# Redesigning a nanobody against a VOC family protein

Our target is a VOC family protein from Micrococcales, possibly a single domain of it: MFTGMLGNCTVSDVARAEHWYARLFGRSPDHRPMDGLLEWHLAPGYGVQVYCEPERAGHSTLVLEVADLDAQASRLLESGIEHYGPQPGGGARILQLQDPDGNRVVLASPLAGLAR

Our starting binder is this nanobody: QVQLQESGGGLVQAGGSLRLSCTASGRTSDIKVMGWFRQAPGKDREFVAAILWSEGLTDNAGSVKGRFTISRDNAKNTVYLQMNSLKPEDTAVYYCAARDDLKYSGEKGYRYWGQGTQVTVSS

The predicted pose of the binder on its target:
């Protein structure tokens, strides 16, 4: 029985990544296990690790469900995270982002369009 | 509570190697990170290396990167610091430390500390 999940995004510079992900999540990291590792715990049982490993940086992908994709798109622009806005994807909508290392971060509506 | 016991310190010639061990006892299921700090005479204590207990992710200070390797043996509740290519500036008391709370960064996040083991690197 699985009881949780932490997604790992690999980055090349922790301070630069902290700045970007703090704007993505709207707050500072919840945990700082080591200088090279930051964590946001988004809900009980799941979260995101941002880990400094320059040799592997830029090849991670995260898909994050959000309640109100349009509100997030507006908030992110105001915070300085550029994007091309929400896109249709069959019965769902997504917002594609890239962090400073080129990791792909996708925000998705959890409506019927994400169900199979 | 958690108690930490270091071993493996000693005198070694420059260019040599030494392996430190630290065994945790007590409420070890609460440990989230174990690490090593060091303090040379007249200097502030500084971070050396740390390992995330559950996943094995590591972090090393720039000054020891490529020369020191932290590892762990989960079954023995033990962390190791393999120190290669030792230099006289590595001379210090080395402390094992552990965290059960990940909210704070840096040395302040480490609640449990060992007594320290002396490493002396002769030229």
């Amino acid at each position: 029985m699985f009881t949780g999940m932490l997604g790992n995004c690999t980055v090349s510079d922790v301070a630069r990544a902290e700045h970007w992900y703090a704007r993505l999540f709207g707050r500072s990291p919840d945990h700082r296990p080591m200088d090279g590792l930051l964590e946001w715990h988004l809900a009980p049982g799941y979260g995101v690790q941002v880990y400094c490993e320059p040799e592997r940086a830029g090849h991670s992908t995260l898909v994050l469900e959000v309640a109100d994709l349009d509100a997030q798109a507006s908030r992110l622009l105001e915070s300085g995270i550029e994007h091309y806005g929400p896109q249709p994807g069959g019965g769902a909508r997504i917002l594609q982002l890239q962090d400073p290392d080129g990791n792909r971060v996708v925000l998705a509506s959890p409506l019927a369009g994400l169900a199979r | 509570q958690v108690q930490l016991q270091e071993s493996g310190g000693g005198l070694v010639q420059a260019g040599g190697s030494l392996r430190l061990s630290c065994t945790a006892s007590g409420r070890t299921s609460d440990i989230k990170v174990m690490g090593w700090f060091r303090q040379a005479p007249g200097k502030d204590r500084e971070f050396v290396a740390a390992i995330l207990w559950s996943e094995g992710l590591t972090d090393n200070a720039g000054s020891v990167k490529g020369r020191f390797t932290i590892s762990r043996d989960n079954a023995k509740n033990t962390v190791y610091l393999q120190m290669n290519s030792l230099k006289p500036e590595d001379t210090a008391v080395y402390y094992c430390a552990a965290r059960d709370d990940l909210k704070y960064s840096g040395e302040k996040g480490y609640r449990y500390w060992g007594q320290g083991t002396q490493v002396t690197v002769s030229s």

The site combines a target loop, H31 through G36, with strand residues L6, N8, L37, E39, Q49 and Y51. The nanobody's CDR1 and CDR3 meet the loop, while its CDR2 spans loop and strands. Numbering runs sequentially along each chain, not by an antibody scheme.

All the structures and binding outcomes here come from computation, and none has been measured. We compare each design with the best so far, called the template. Substitutions are always in the nanobody.

## L52I/L102F

We begin with two leucines. L52 grazes target P33, M34, L37 and Q49. L102 rests against target H31 and P33 and shares a backbone hydrogen bond with R32.

This design is a far poorer predicted binder, with no reliable pose. Earlier branching or a bulky ring may spoil the fit, but we cannot separate the two.

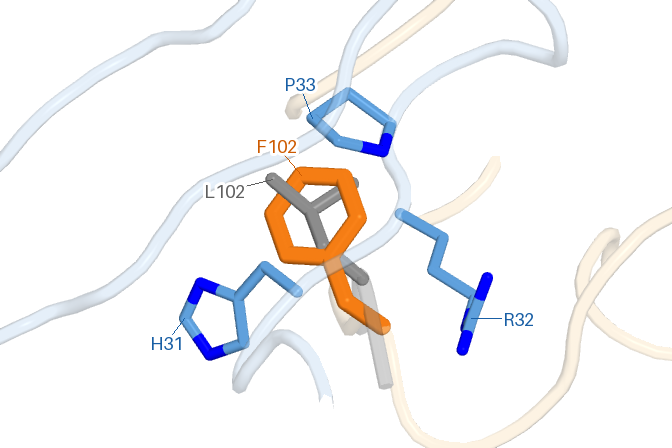
L102F laid onto the template's pose near target H31, R32 and P33, with the old side chain gray, the new orange and the target blue. Here and below, any dashes link polar atoms that lie close in one sampled model; a bond that most other predictions lack is treated as absent in the text.

## R99K/Y104G

R99 hydrogen-bonds to the backbone of target R32 and P33, while Y104 only brushes R32.

We get a better predicted binder, and it becomes the template. K99 keeps those bonds, and G104 still brushes target R32. The unchanged contacts don't explain the gain, though the tyrosine ring appears dispensable.

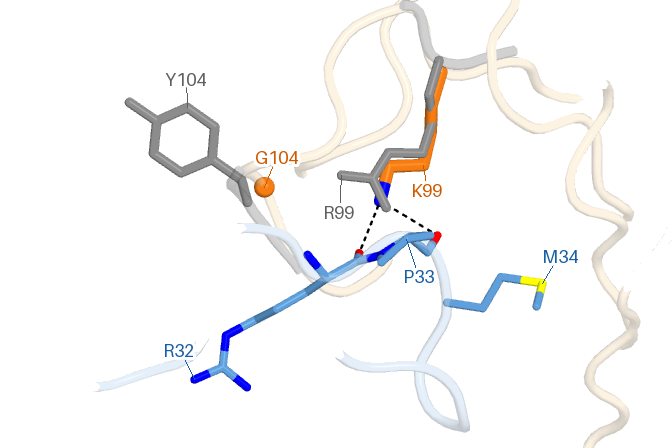
R99K/Y104G beside target R32, P33 and M34.

## L57K/L102R

Now two leucines become positively charged: L57, which lies against target L37 and Y51, and L102, against target H31 and P33.

The result is a much poorer predicted binder that cannot be placed with confidence. One plausible cost is stripping water from a charged lysine to seat it on a hydrophobic patch, although neither substitution is tested alone.

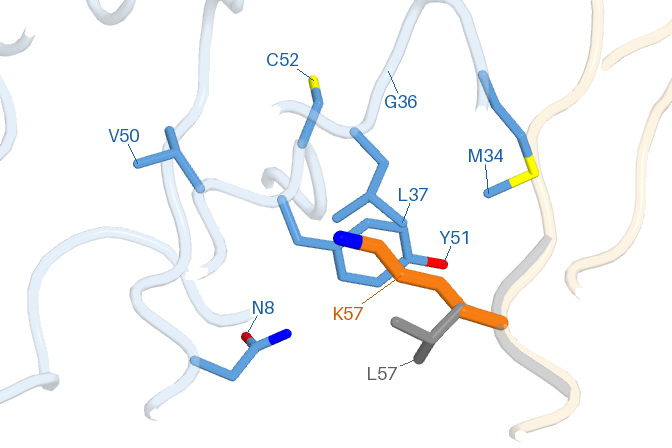
L57K laid onto the template's pose near target M34, L37 and Y51.

## L102V/S105P

Both substitutions fall in CDR3, where L102 meets target H31, R32 and P33, and S105 leans on R32.

Predicted binding is far poorer, and no dependable pose emerges. Valine has less reach than leucine, while proline restricts the backbone and removes its amide hydrogen. Either could unsettle CDR3.

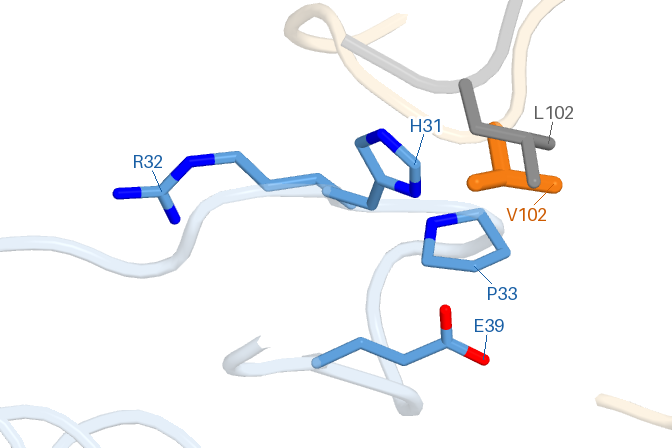
L102V on the template's pose, with target H31, R32, P33 and E39.

## L52I/T58I

In CDR2, L52 lightly touches the site around target M34, and T58 hydrogen-bonds through its backbone to target Y51.

This pair makes a far poorer predicted binder, without a trustworthy pose. Isoleucine could make the same backbone bond in principle, so the trouble may lie in side-chain fit or the shape of CDR2.

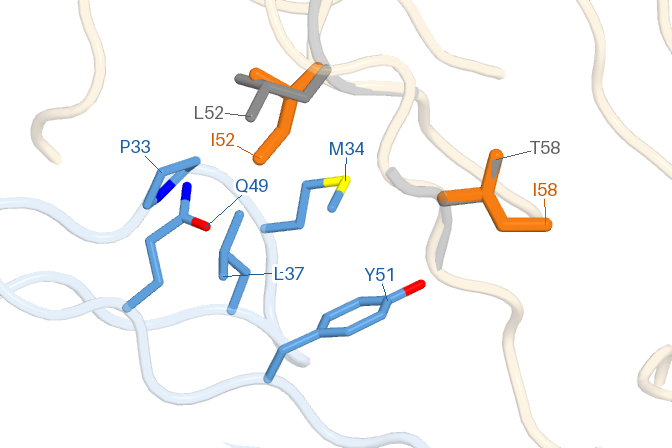
L52I/T58I overlaid on the template's pose near target M34, L37 and Y51.

## E55I/D59K

The nanobody's E55 hydrogen-bonds to target Q49. D59 touches target M34 and hydrogen-bonds to the backbone of D35 and G36. Each also sits near a negative target residue, E39 and D35 respectively.

The design is a much poorer predicted binder. I55 merely grazes target Q49. K59 touches target M34 and D35 but bonds to the backbone of C52 instead. Nanobody F47 and L57 gain contacts with target D35 and M34, and nanobody K65 forms a salt bridge with the target's own E55. The lost hydrogen bonds probably outweigh both these gains and the relief from repulsion.

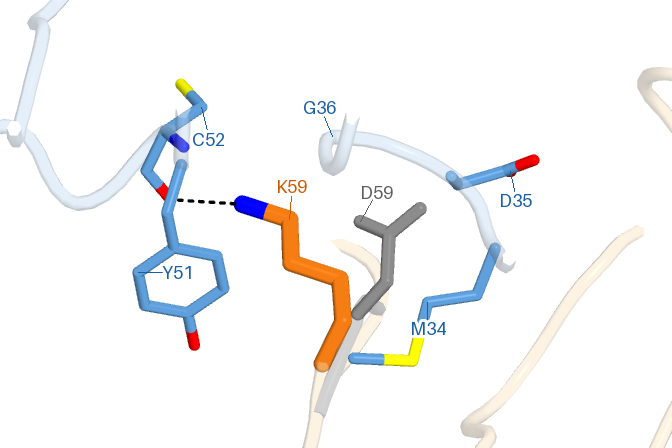
D59K among target M34, D35, G36 and C52.

## A50M/G104N

Here two small residues grow. A50 sits against target M34, and G104 skims target R32.

Out comes a far poorer predicted binder, with no convincing pose. Methionine may crowd a space that alanine already fills, or CDR3 may miss glycine's flexibility.

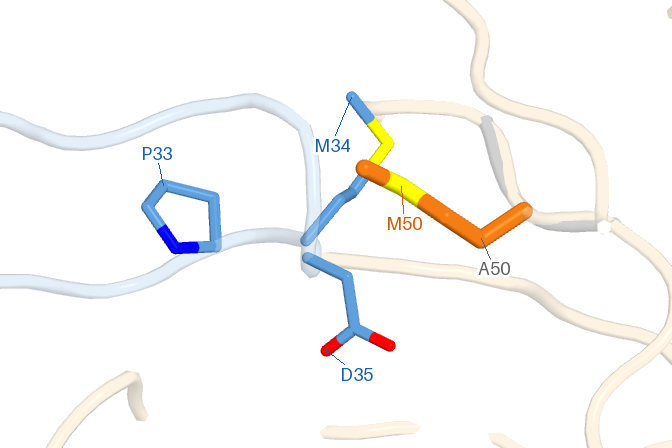
A50M placed on the template's pose beside target P33, M34 and D35.

## L57K/K99F

L57 covers target L37 and Y51, and K99 donates hydrogen bonds to the target backbone at R32 and P33.

As a predicted binder, this design is far poorer, and its placement is uncertain. Both substitutions look mismatched: lysine brings charge to a hydrophobic patch, and phenylalanine's ring cannot replace those hydrogen bonds.

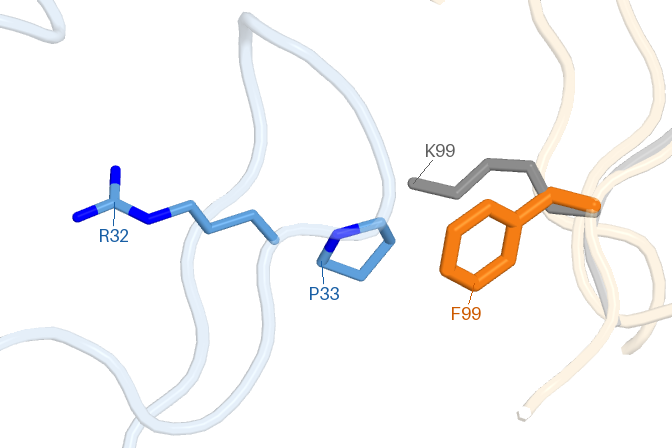
K99F laid onto the template's pose near target R32 and P33.

## T58S/L102Y

T58 holds the backbone bond to target Y51, while L102 lies along target H31, R32 and P33.

We have a much poorer predicted binder. The pose shifts, and neither new residue keeps a steady contact. Nanobody E55 also loses target Q49, and L57 loses target L37. Perhaps the ring fits badly, which would agree with the earlier phenylalanine at 102, but serine may contribute.

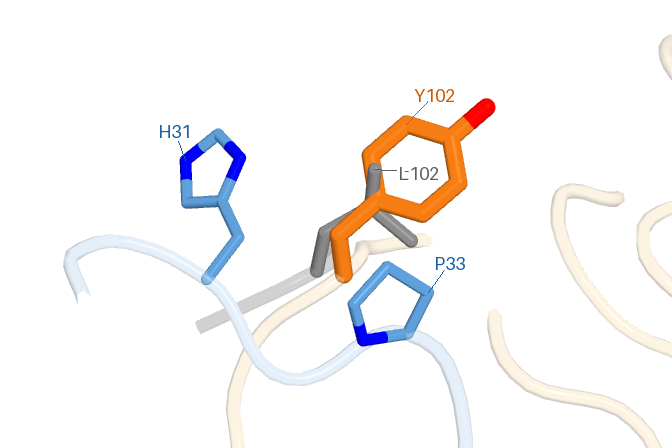
L102Y with target H31 and P33.

## E55Q/G104E

Recall that nanobody E55 bonds to target Q49 close to the negative E39. G104 has only a glancing contact with target R32.

This is a better predicted binder, and we carry both substitutions forward. Q55 keeps the hydrogen bond without the like-charge pairing, while E104 still hardly touches target R32. Relief of repulsion is the likely explanation, although E104 may share the credit.

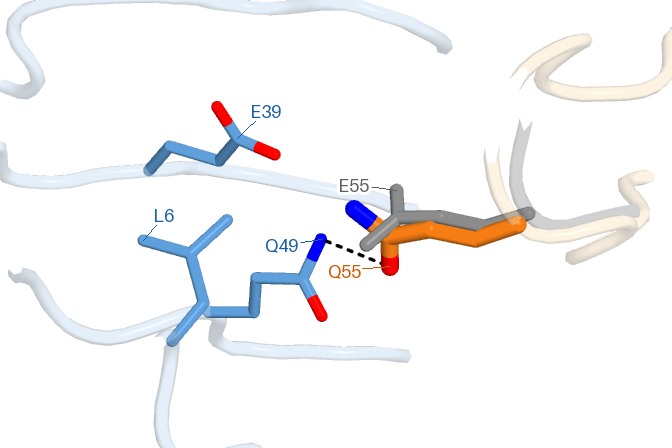
E55Q near target L6, E39 and Q49.

## Q55H/D59K

Q55 now supplies the bond to target Q49, and D59 engages target M34 and the backbone of D35 and G36.

Replacing them gives a far poorer predicted binder with no reliable pose. Histidine may miss glutamine's geometry. Both designs containing D59K fare badly, which suggests that the aspartate's bonds matter.

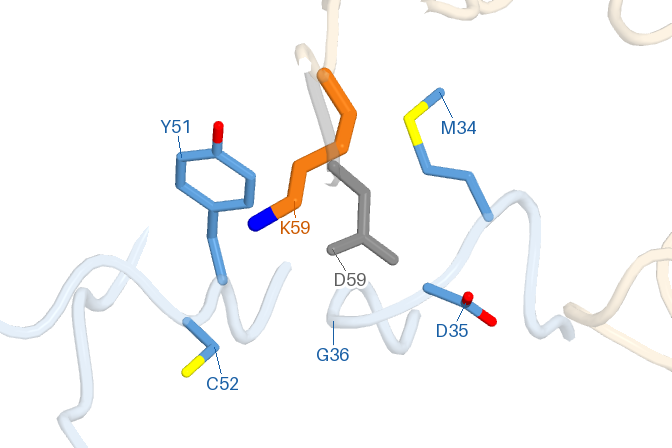
D59K beside target M34, D35, G36 and Y51.

## L57M/S105M

Methionine replaces both L57, on target L37 and Y51, and S105, on target R32.

The design is a poorer predicted binder. Both methionines keep the same partners, so the contacts offer no explanation. Holding long, flexible side chains still may carry a cost.

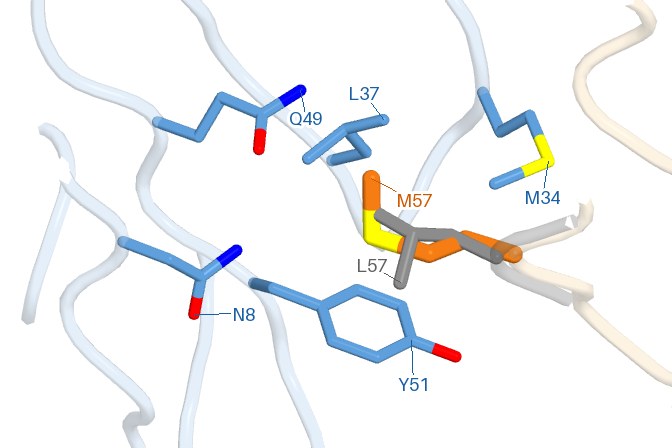
L57M with target M34, L37 and Y51.

## V33P/T58N

V33, in CDR1, nestles against target P33 and M34. T58 makes its backbone bond to target Y51.

Here predicted binding is much poorer. The new proline retains only target P33, while N58 preserves the backbone bond. Nanobody G106 gains a backbone bond to target D35, but D59 loses its bond there, and S105 leaves target R32. Such scattered changes suggest that the nanobody's loops have rearranged.

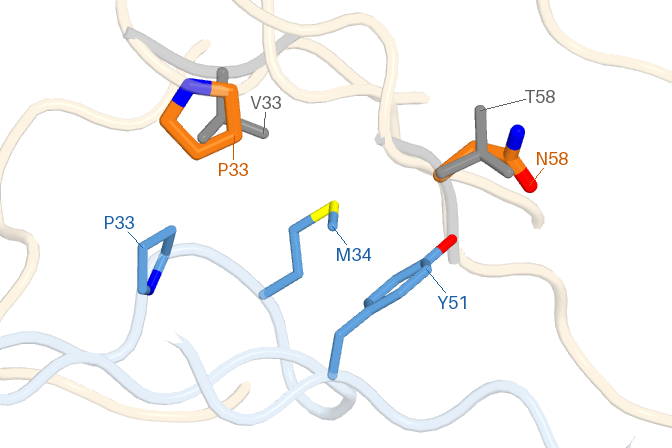
V33P/T58N near target P33, M34 and Y51.

## L57F/K108E

We return to L57, on target L37 and Y51, and also reverse the charge of K108, a CDR3 residue with no lasting target contact.

A poorer predicted binder results. F57 keeps leucine's partners, and S105 even gains contacts with target R32, M34 and D35. The contacts don't account for the decline; ring shape or the charge reversal might.

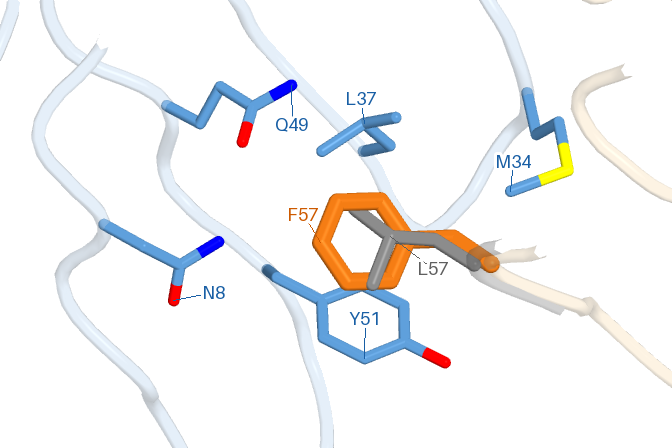
L57F beside target N8, L37 and Y51.

## Q55E/K99F

Q55 bonds to target Q49, and K99 to the backbone of target R32 and P33.

This one is a far poorer predicted binder, lacking a credible pose. It presumably restores the repulsion with target E39 while giving up lysine's hydrogen bonds.

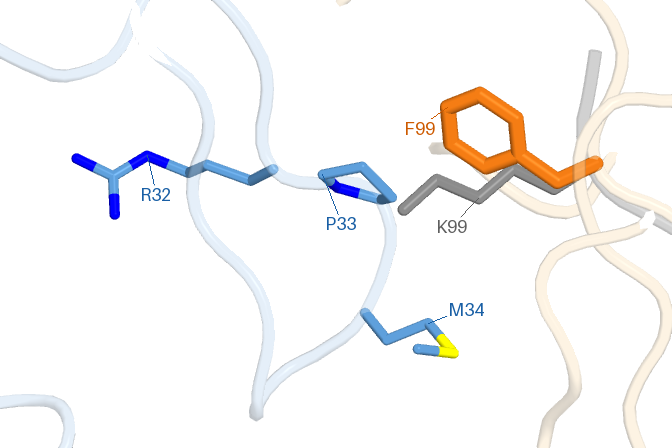
K99F overlaid on the template's pose with target R32, P33 and M34.

## V33T/G106Q

V33 contacts target P33 and M34, while G106, in CDR3, just reaches target D35.

We get a poorer predicted binder. T33 trades valine's packing for a hydrogen bond to the backbone of target P33, and Q106 stays marginal. Nanobody L52 gains contact with target P33, and S105 with target M34 and D35. Those additions may not repay the lost hydrophobic contact.

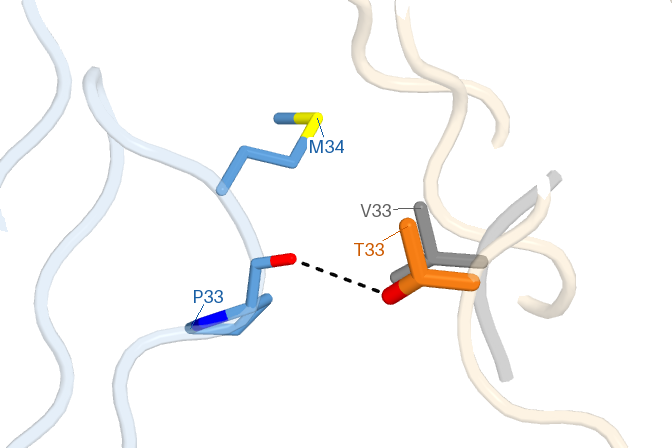
V33T next to target P33 and M34.

## L102R/G109Y

L102 rests on target H31 and P33 and pairs its backbone with R32. G109, further along CDR3, has no steady target contact.

The design is a better predicted binder and becomes the template. R102 still touches target P33 and forms a salt bridge with E39. Nanobody K103 takes over the contacts with target H31 and R32, and L52 settles against target M34, though K99 loses its bond to target R32. Y109 makes no steady contact.

The salt bridge is the likeliest reason, but an indirect effect of Y109 remains possible. Remember that L102R fared badly alongside L57K, in a template still carrying E55, so its value seems to depend on context.

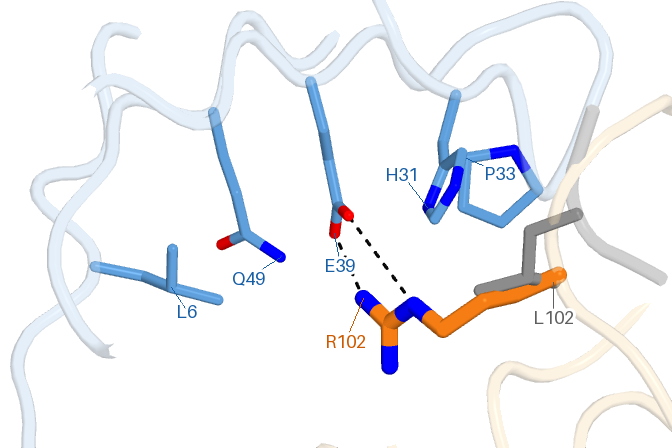
L102R among target H31, P33, E39 and Q49.

## R99K/E55Q/Y104E/L102R/G109Y

Together, these substitutions make the best design overall, a far better predicted binder than the start, with a confidently modelled interface.

Here is its sequence: QVQLQESGGGLVQAGGSLRLSCTASGRTSDIKVMGWFRQAPGKDREFVAAILWSQGLTDNAGSVKGRFTISRDNAKNTVYLQMNSLKPEDTAVYYCAAKDDRKESGEKYYRYWGQGTQVTVSS

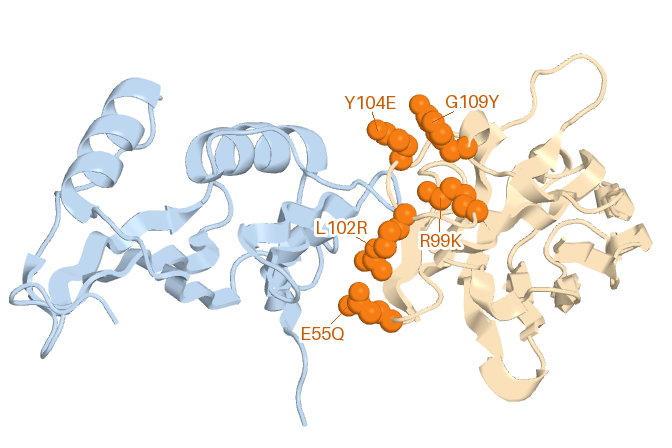
The whole final complex, with the target pale blue, the nanobody pale orange and side chains that differ from the start as orange spheres.

So what does this target want? Because substitutions came in pairs, our reading of each position is an inference.

In CDR2, the predictions favor a small A50 and a leucine at 52 against target M34, and leucine at 57 on target L37 and Y51. They favor neutral glutamine at 55 for bonding to target Q49, threonine at 58 with its backbone bond to target Y51, and aspartate at 59 for the target's loop backbone, despite the nearby negative charge.

In CDR3, they favor a hydrogen-bond donor such as lysine at 99 and a long, positive arginine at 102 to reach target E39, with K103 and S105 holding the target loop. In CDR1, they prefer keeping valine at 33.

What they discourage is lysine, methionine or phenylalanine at 57, bulk at 50, lysine at 59, aromatic rings at 99 or 102, and proline at 33 or 105. Above all, the predictions favor matching the target's charge around E39 while preserving the surrounding hydrogen bonds and hydrophobic fit.